The target was protein translation factor SUI1 homolog, with the sequence: MPEVCPICGLPKELCICKTIAKEEAKIRVYLEKRTYGKMVTIVDGIEEKANPKDLAKKLKTKLACGGTYKNGRIELRGDHKRKLKKLLIDAGFPEEKIEVE

Starting nanobody (VHH), numbered sequentially along the chain: EVQLLESGGGLVQPGGSLRLSCAASGFFIDFFNMSWVRQAPGKGPEWVSGINSNGDETYYADSVKGRFTISRDNSKNTLYLQMNSLRAEDTAVYYCARAAIYYYGKDYNYRGQGTLVTVSS

A model of the two together, with the target as the first chain:
């Protein structure tokens, strides 16, 4: 057991995991209005070391929507506020750190 | 609640094959790197194989390369290990394990209860 990375499950010698612990940051989920009344769901507060670009890719797949990571925030086309809290919990984020505005 | 349930173990002759499954519930495996670890009687745990979260990178211990194939089906929330050309030294309890990608002051290293593979003549 101790010879395996607890984060990625690979042997310590082979581990390339760069994901690190998050401490006090809150994750904020909210909507922004864009041109033509289109809504974008924002996920803010994911630290760069937690690889938010990779998280954005996986969320786009689960929600079957367009989106990007820019300006320190995940942007997902459409209104996904309701689904997104559950997805973040299922991705391992603690519920108490997720604020849906 | 988070659960991992291994199945597919059993008694098999040397040279035979088995396919292990690991059914996950309470989380989506899409968000995690996954691995297989085994523990032979009287020995410490040995890492066997790993696969990244989207399945396009796979890794194997030298002892199983060319004989074992890890795979995942994220739509079924299930991890697999195809074991071919089995040898007596593959006898062990096999566990699937998930590794947390995002860490918030907790260690989310989970594994199941294991499935016994016995390779014997």
């Amino acid at each position: 057991m101790p010879e395996v990375c607890p984060i990625c499950g690979l042997p310590k010698e082979l581990c390339i995991c760069k994901t690190i612990a998050k401490e006090e940051a809150k994750i904020r989920v909210y909507l922004e209005k864009r041109t033509y009344g289109k809504m974008v769901t924002i996920v803010d507060g994911i630290e760069e070391k937690a690889n938010p670009k990779d998280l954005a890719k996986k969320l786009k797949t689960k929600l079957a929507c367009g989106g990007t990571y820019k300006n320190g925030r995940i942007e997902l086309r459409g209104d996904h506020k309701r689904k997104l809290k559950k997805l973040l919990i299922d991705a391992g984020f603690p519920e108490e750190k997720i604020e849906v505005e | 609640e988070v659960q991992l349930l291994e199945s597919g173990g059993g008694l098999v002759q040397p040279g035979g094959s088995l396919r292990l499954s690991c059914a996950a519930s309470g989380f989506f495996i899409d968000f995690f790197n996954m691995s297989w670890v085994r523990q032979a009687p009287g020995k410490g745990p040995e890492w066997v194989s790993g696969i990244n979260s989207n399945g396009d990178e796979t890794y194997y211990a030298d002892s199983v390369k060319g004989r074992f194939t890890i795979s995942r089906d994220n739509s079924k929330n299930t991890l697999y290990l195809q074991m071919n050309s089995l040898r007596a030294e593959d006898t062990a309890v096999y566990y699937c394990a998930r590794a947390a990608i995002y860490y918030y002051g907790k260690d989310y290293n989970y594994r199941g209860q294991g499935t016994l593979v016995t390779v014997s003549s």

All structures and binding outcomes described here were computed by a structure prediction model, and none was measured experimentally.

The first variant carried F28L in CDR1, where the phenylalanine had rested against target K62, L87 and D90. The predicted effect was positive, and this variant became the running best. L28 gave up K62 and L87 but stayed against D90 and formed a backbone-to-backbone hydrogen bond with it, while binder F31 traded target K62 for D90. The smaller hydrophobic side chain may have let the loop settle close enough for the main chains to pair.

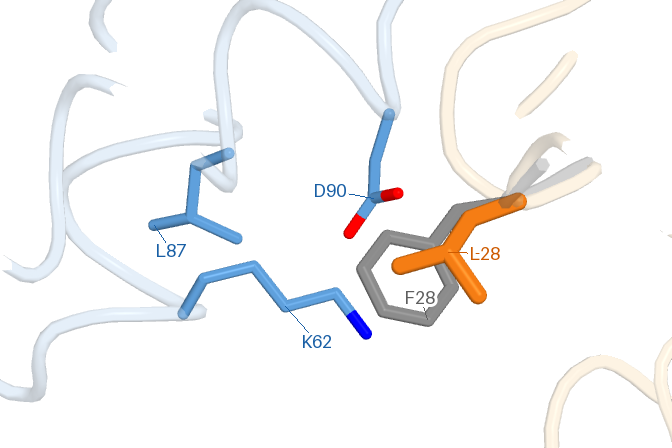
F28L beside target K62, L87 and D90, with the old side chain in gray, the new one in orange and target residues in blue. The close-ups each come from a single predicted structure, whose polar contacts are dashed; some don't hold up in repeat predictions, and the text doesn't count them.

N54I, made on the F28L background, replaced a CDR2 asparagine that hydrogen-bonded to target K58. Computed binding went down. I54 found no lasting partner, the binder shifted on the target, and framework residue V37 came away from target G9. An isoleucine side chain cannot accept a hydrogen bond from lysine, so the loss of that polar link was the likely cause.

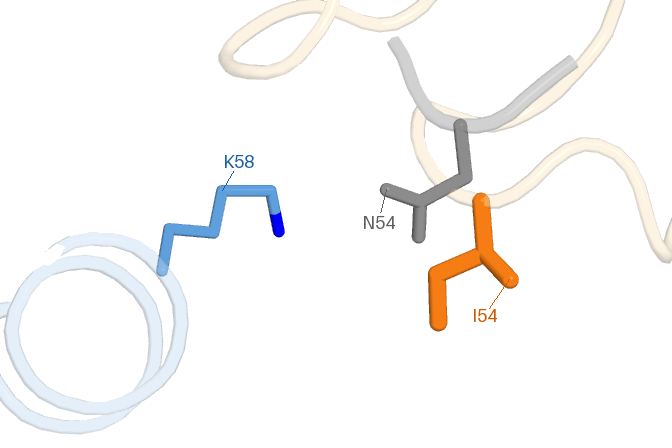
N54I shown with target K58.

In CDR3, Y104W enlarged an aromatic residue that lay against target A25, I27 and F93. The modelled interface was about as good as before, and the running best kept its tyrosine. W104 held on to F93 and reached target P94 in place of A25 and I27, while binder V37 lost target G9. One nonpolar contact surface seems to have been exchanged for another of similar value.

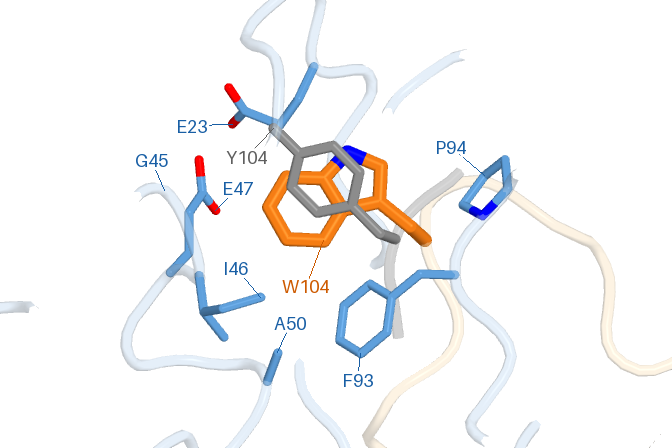
Y104W among target residues including E23, I46, A50, F93 and P94.

F32R put a charged side chain in place of the CDR1 phenylalanine that covered target A91. The calculation strongly disfavored it. The binder could no longer be placed on the target with confidence, so there were no new contacts to interpret. An alanine offers only a small nonpolar side chain, and burying arginine against it would probably strip water from the charge with little in return.

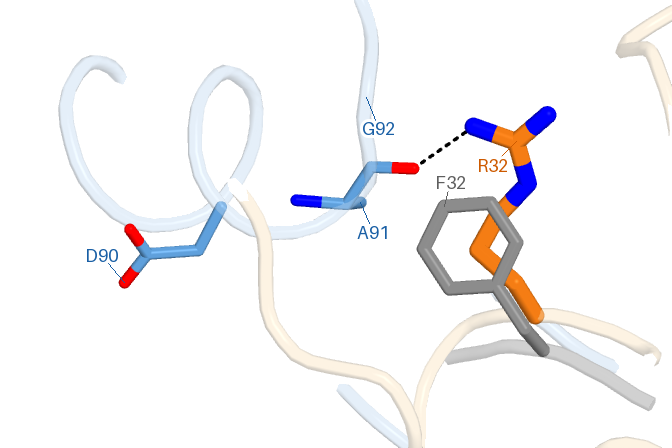
F32R near target D90, A91 and G92.

F32R+Y108E combined the same mutation with a change in CDR3. In the running best, F32 touched target A91 and Y108 touched target I20. Computed binding fell sharply, and again no reliable binding arrangement emerged. Both mutations set a charge where a ring had met a nonpolar residue. Because F32R alone had already been so damaging, the result said little about Y108E, except that it did not rescue the variant.

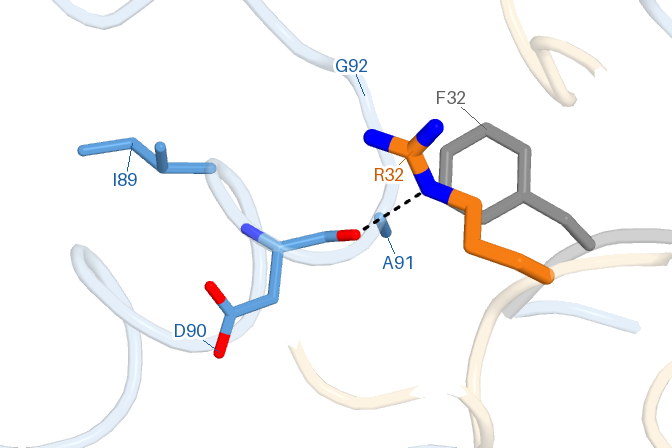
The F32R site of F32R+Y108E, with target I89, D90, A91 and G92.

I101V shortened a CDR3 residue that only grazed target I16, A50, N51 and D54. The modelled interface improved, making F28L+I101V the running best. V101 itself made only light contact with A50 and N51, but the binder repositioned, bringing its Y104 against target I7 and taking its V37 off target G9. The valine's own contacts did not explain the gain, which may have come from giving the loop room to sit differently.

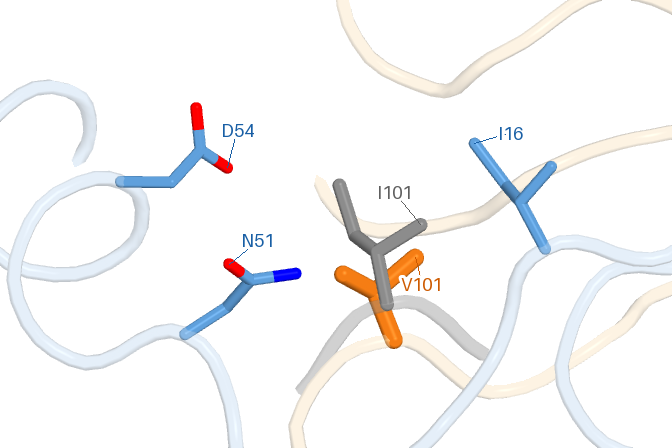
I101V with target I16, N51 and D54.

N33D+Y103W changed a CDR1 asparagine that brushed target I7 and a CDR3 tyrosine that leaned on target F93 and P94. The pair was predicted to diminish binding and was not carried forward. D33 had no persistent contact, and W103 kept F93 but lost P94. The binder also moved, breaking a hydrogen bond from framework W47 to the backbone of target G9. Either the new charge or the bulkier ring could have been responsible.

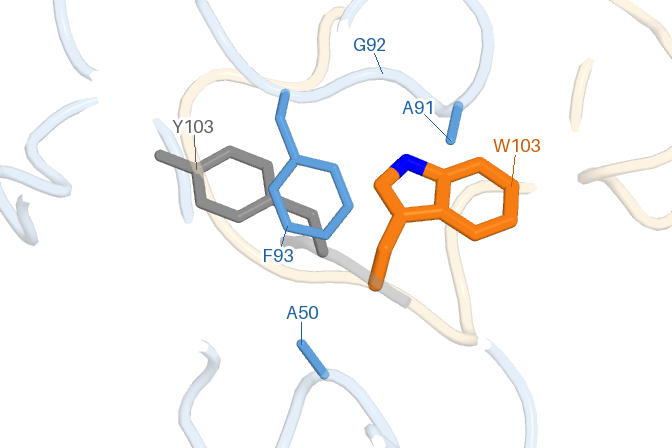
The Y103W site with target A50, A91, G92 and F93, the old binder superimposed on the new pose.

A100S added a hydroxyl to a CDR3 alanine at the fringe of target P6 and I7. The predicted effect was neutral, leaving the running best unchanged. S100 skimmed target I16 and I20 instead, and binder F32 lost its contact with target G92. The hydroxyl found no hydrogen-bond partner on the target, and a small residue so loosely engaged probably contributed little either way.

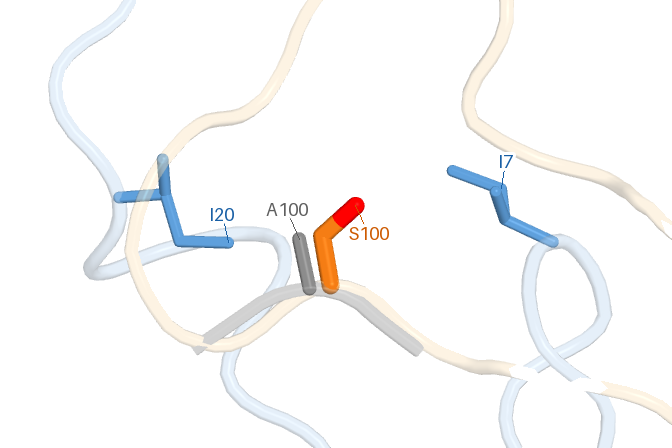
A100S next to target I7 and I20.

At the same position, A100G removed the methyl group of the alanine that lightly met target P6 and I7. Computed binding stayed about level, and alanine was retained. G100 made only glancing contact with target I16, and the hydrogen bond from binder W47 to the target G9 backbone disappeared. Together with the serine result, this suggested that small residues were largely interchangeable here.

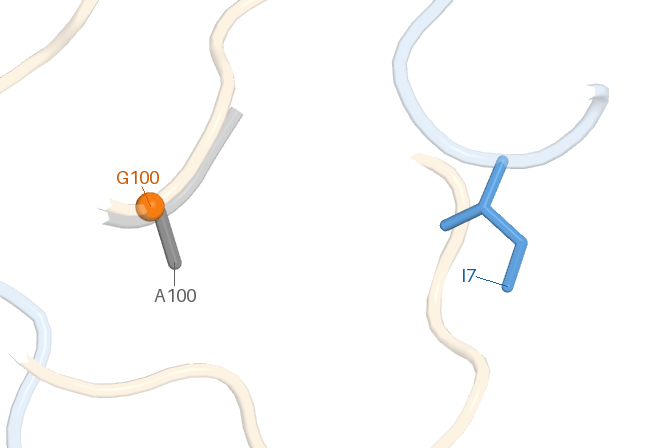
A100G next to target I7.

Y102F took the hydroxyl off a CDR3 tyrosine that nestled against target N51, D54, L55 and F93 and hydrogen-bonded to target D54 and K58. The modelled interface deteriorated. In a shifted pose, F102 touched target A50 and F93 and made no hydrogen bonds, while binder Y103 lost target F93 and binder Y104 lost target I7. A tyrosine hydroxyl can donate to aspartate and accept from lysine, and here it probably tethered the loop to the target helix.

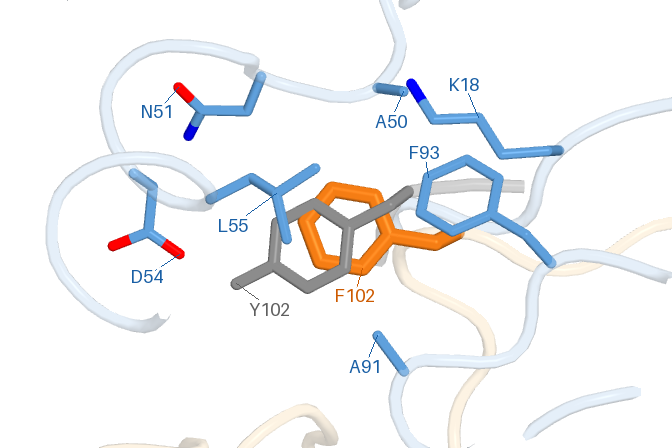
Y102F among target residues including A50, N51, D54, L55 and F93.

F27N+Y103H altered both CDR1, where F27 was just within reach of target D90, and CDR3, where Y103 sat against target F93 and P94. The combination was disfavored by the calculation. N27 pressed against D90 and hydrogen-bonded to the backbone of target I89 and D90, whereas H103 retained only F93. Reduced packing at position 103 may have outweighed the new hydrogen bonds, but the loss of the F27 ring could also have cost something, and the two effects could not be separated.

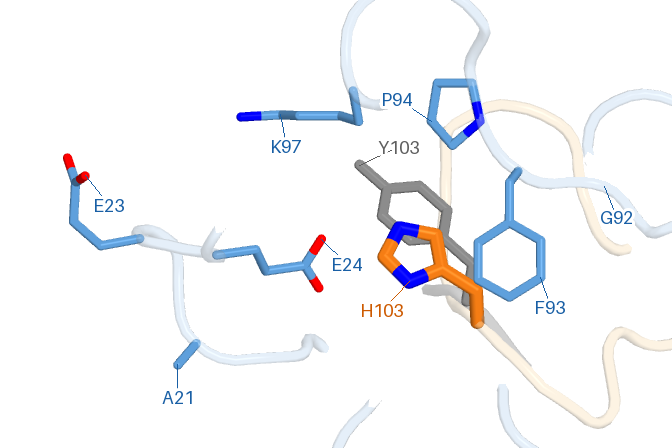
The Y103H site of F27N+Y103H, with target residues including E23, G92, F93 and P94.

F31R+V101N replaced two hydrophobic binder residues. F31 in CDR1 was tucked among target L55, K58, L59, D90 and A91, while V101 in CDR3 only brushed target A50 and N51. The predicted effect was strongly negative, and the model gave no trustworthy placement of the binder. Putting a charge into the leucine-lined patch between target helices was the more plausible cause, although neither mutation was tested alone.

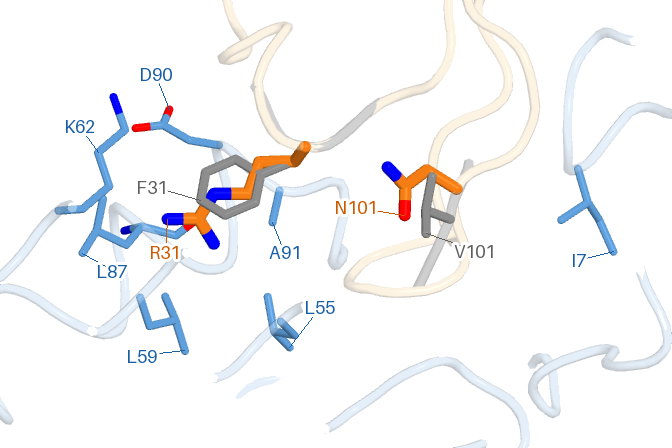
F31R+V101N overlaid on the earlier design's pose, with target residues including L55, L59, K62, L87 and A91.

F27L exchanged the CDR1 phenylalanine that grazed target D90 for a smaller, aliphatic residue. Computed binding dropped. L27 met D90 just as lightly, but the binder shifted and its W47 lost the hydrogen bond to the target G9 backbone. The contacts at position 27 did not account for the drop. One possibility is that the phenylalanine helped hold CDR1 in shape.

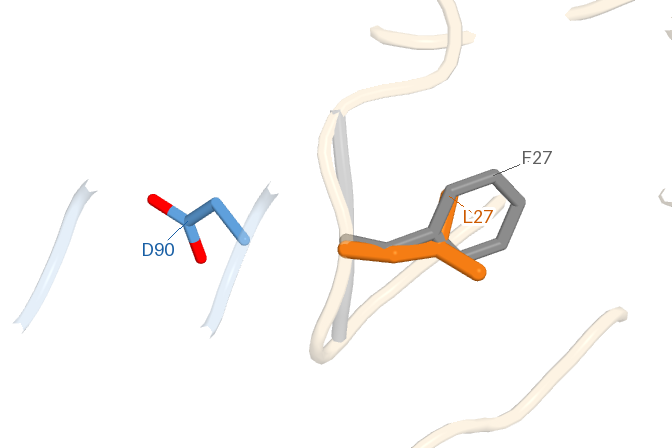
F27L beside target D90.

Y103R introduced a long, positively charged side chain where the CDR3 tyrosine lay on target F93 and P94. The mutation was predicted to diminish binding. R103 left that surface and made only faint contacts with target I7, I20, K22 and A50. Its binder neighbor Y104 moved from target I7 to target I27 and F93, adding a hydrogen bond to the backbone of target A25. This rearrangement apparently did not make up for the missing tyrosine on F93 and P94.

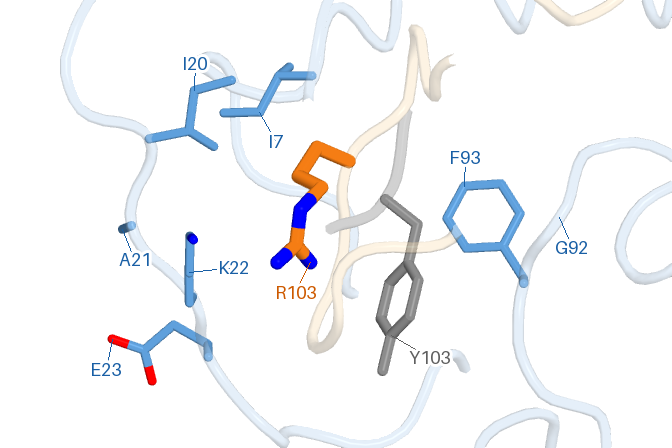
Y103R with target residues including I7, I20, K22 and F93.

L28K changed the CDR1 leucine that rested on target D90 and shared a main-chain hydrogen bond with it. The calculation heavily disfavored this variant, and no dependable pose was found. Although lysine could in principle pair with D90, position 28 had also bordered target K62 and L87 in the starting design. Repulsion from K62, or the loss of a hydrophobic side chain that seated the loop, may explain the result.

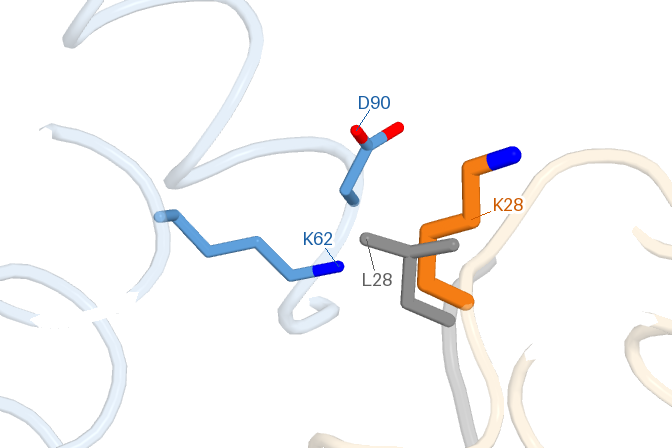
L28K with target K62 and D90.

Y103F kept the ring that contacted target F93 and P94 and removed only its hydroxyl. The predicted effect was negative. F103 touched the same target residues, so the contacts offered no explanation. Every variant that replaced Y103, alone or alongside another mutation, had fallen behind the running best, which suggested that the position was best served by the whole tyrosine, polar tip included.

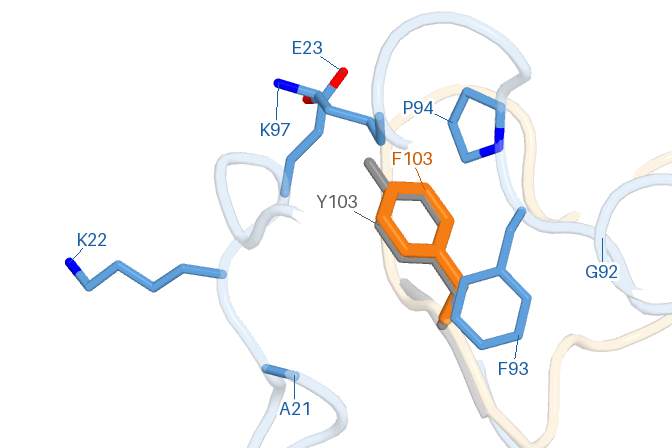
Y103F with target residues including E23, F93, P94 and K97.

Y102R substituted arginine for the CDR3 tyrosine that lay against target N51, D54, L55 and F93 and hydrogen-bonded to D54 and K58. Computed binding went down steeply. The binder moved, and R102 was left skimming target I7, C17 and A21. Binder F32 lost target G92, and binder Y104 swapped target I7 for P94. Phenylalanine had cost less at this position, implying that the ring's nonpolar packing mattered in addition to the hydroxyl.

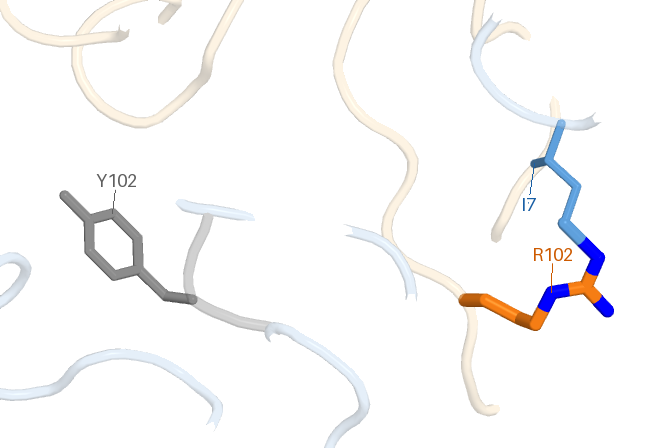
Y102R with target I7, the old binder superimposed on the new pose.

F32V placed a short, branched side chain where the CDR1 phenylalanine spanned target A91 and G92. The modelled interface deteriorated markedly. V32 hardly reached A91, and the pose changed. Binder F31 gained target K62, but binder D30 no longer lay against it, and the hydrogen bonds from binder W47 to target G9 and from binder Y102 to target D54 were lost. With both valine and arginine faring so poorly, the position seemed to need a side chain that was large as well as nonpolar.

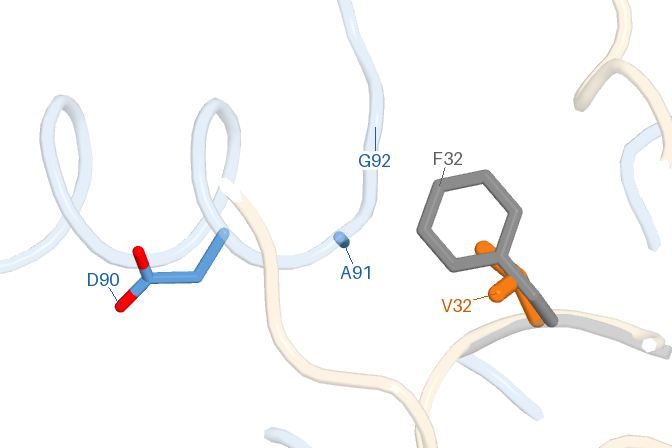
F32V near target D90, A91 and G92.

S35V+Y108S changed two lightly engaged binder residues, S35 of CDR1 near target G9 and Y108 of CDR3 near target P6. The pair was predicted to boost binding and joined the running best. V35 settled against target L10, while S108 had no stable contact. Elsewhere, binder W47 gained target P2 but lost its hydrogen bond to G9, binder Y59 gained target E13, and binder Y103 gained target E23. The hydrophobic match of valine with leucine was a plausible source of the gain, though removing the bulky Y108 may also have helped.

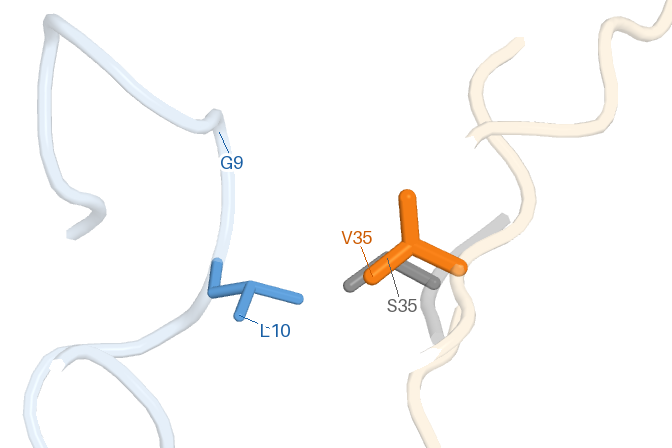
The S35V site of S35V+Y108S, with target G9 and L10.

The best design overall was F28L+S35V+I101V+Y108S. The calculation favored it over the starting nanobody by a wide margin, and its interface was predicted with moderate confidence.

Its sequence was: EVQLLESGGGLVQPGGSLRLSCAASGFLIDFFNMVWVRQAPGKGPEWVSGINSNGDETYYADSVKGRFTISRDNSKNTLYLQMNSLRAEDTAVYYCARAAVYYYGKDSNYRGQGTLVTVSS

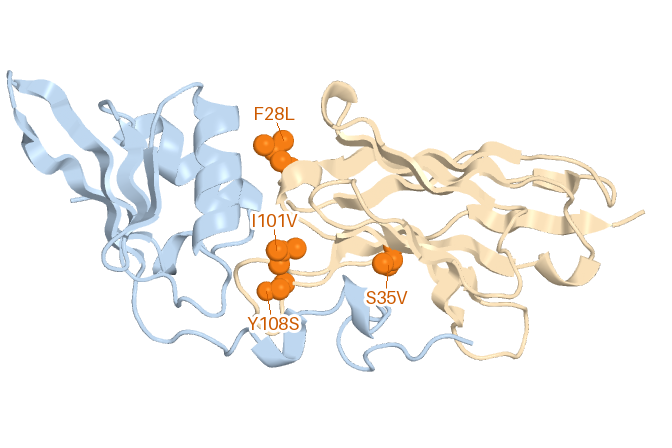
The whole final complex, with the target in pale blue, the binder in pale orange and the side chains that differ from the start as orange spheres.

Taken together, the predictions favored a binder that covered the target's nonpolar surface around L55, L59, A91, F93 and P94 with aromatic residues from CDR1 and CDR3. The clearest preferences were for phenylalanine at binder position 32, over target A91 and G92, and tyrosine at 102, with its ring against target L55 and F93 and hydrogen bonds to target D54 and K58. Tyrosine was also preferred at 103, on target F93 and P94. Binder F31 appeared central from its contacts, though it was only changed as part of a pair. Around this core, the calculation favored phenylalanine at 27, leucine at 28 with its backbone paired to target D90, asparagine at 54 as a partner for target K58, and the compact valine at 101. Valine at 35, facing target L10, was favored in combination with serine at 108. Position 100 tolerated other small residues, and 104 tolerated tryptophan.

The predictions argued most strongly against positive charges at binder positions 28, 32 and 102, and probably 31, and against shrinking F32. They also disfavored arginine at 103, a hydrophobic replacement for N54, and removal of the hydroxyl from either Y102 or Y103.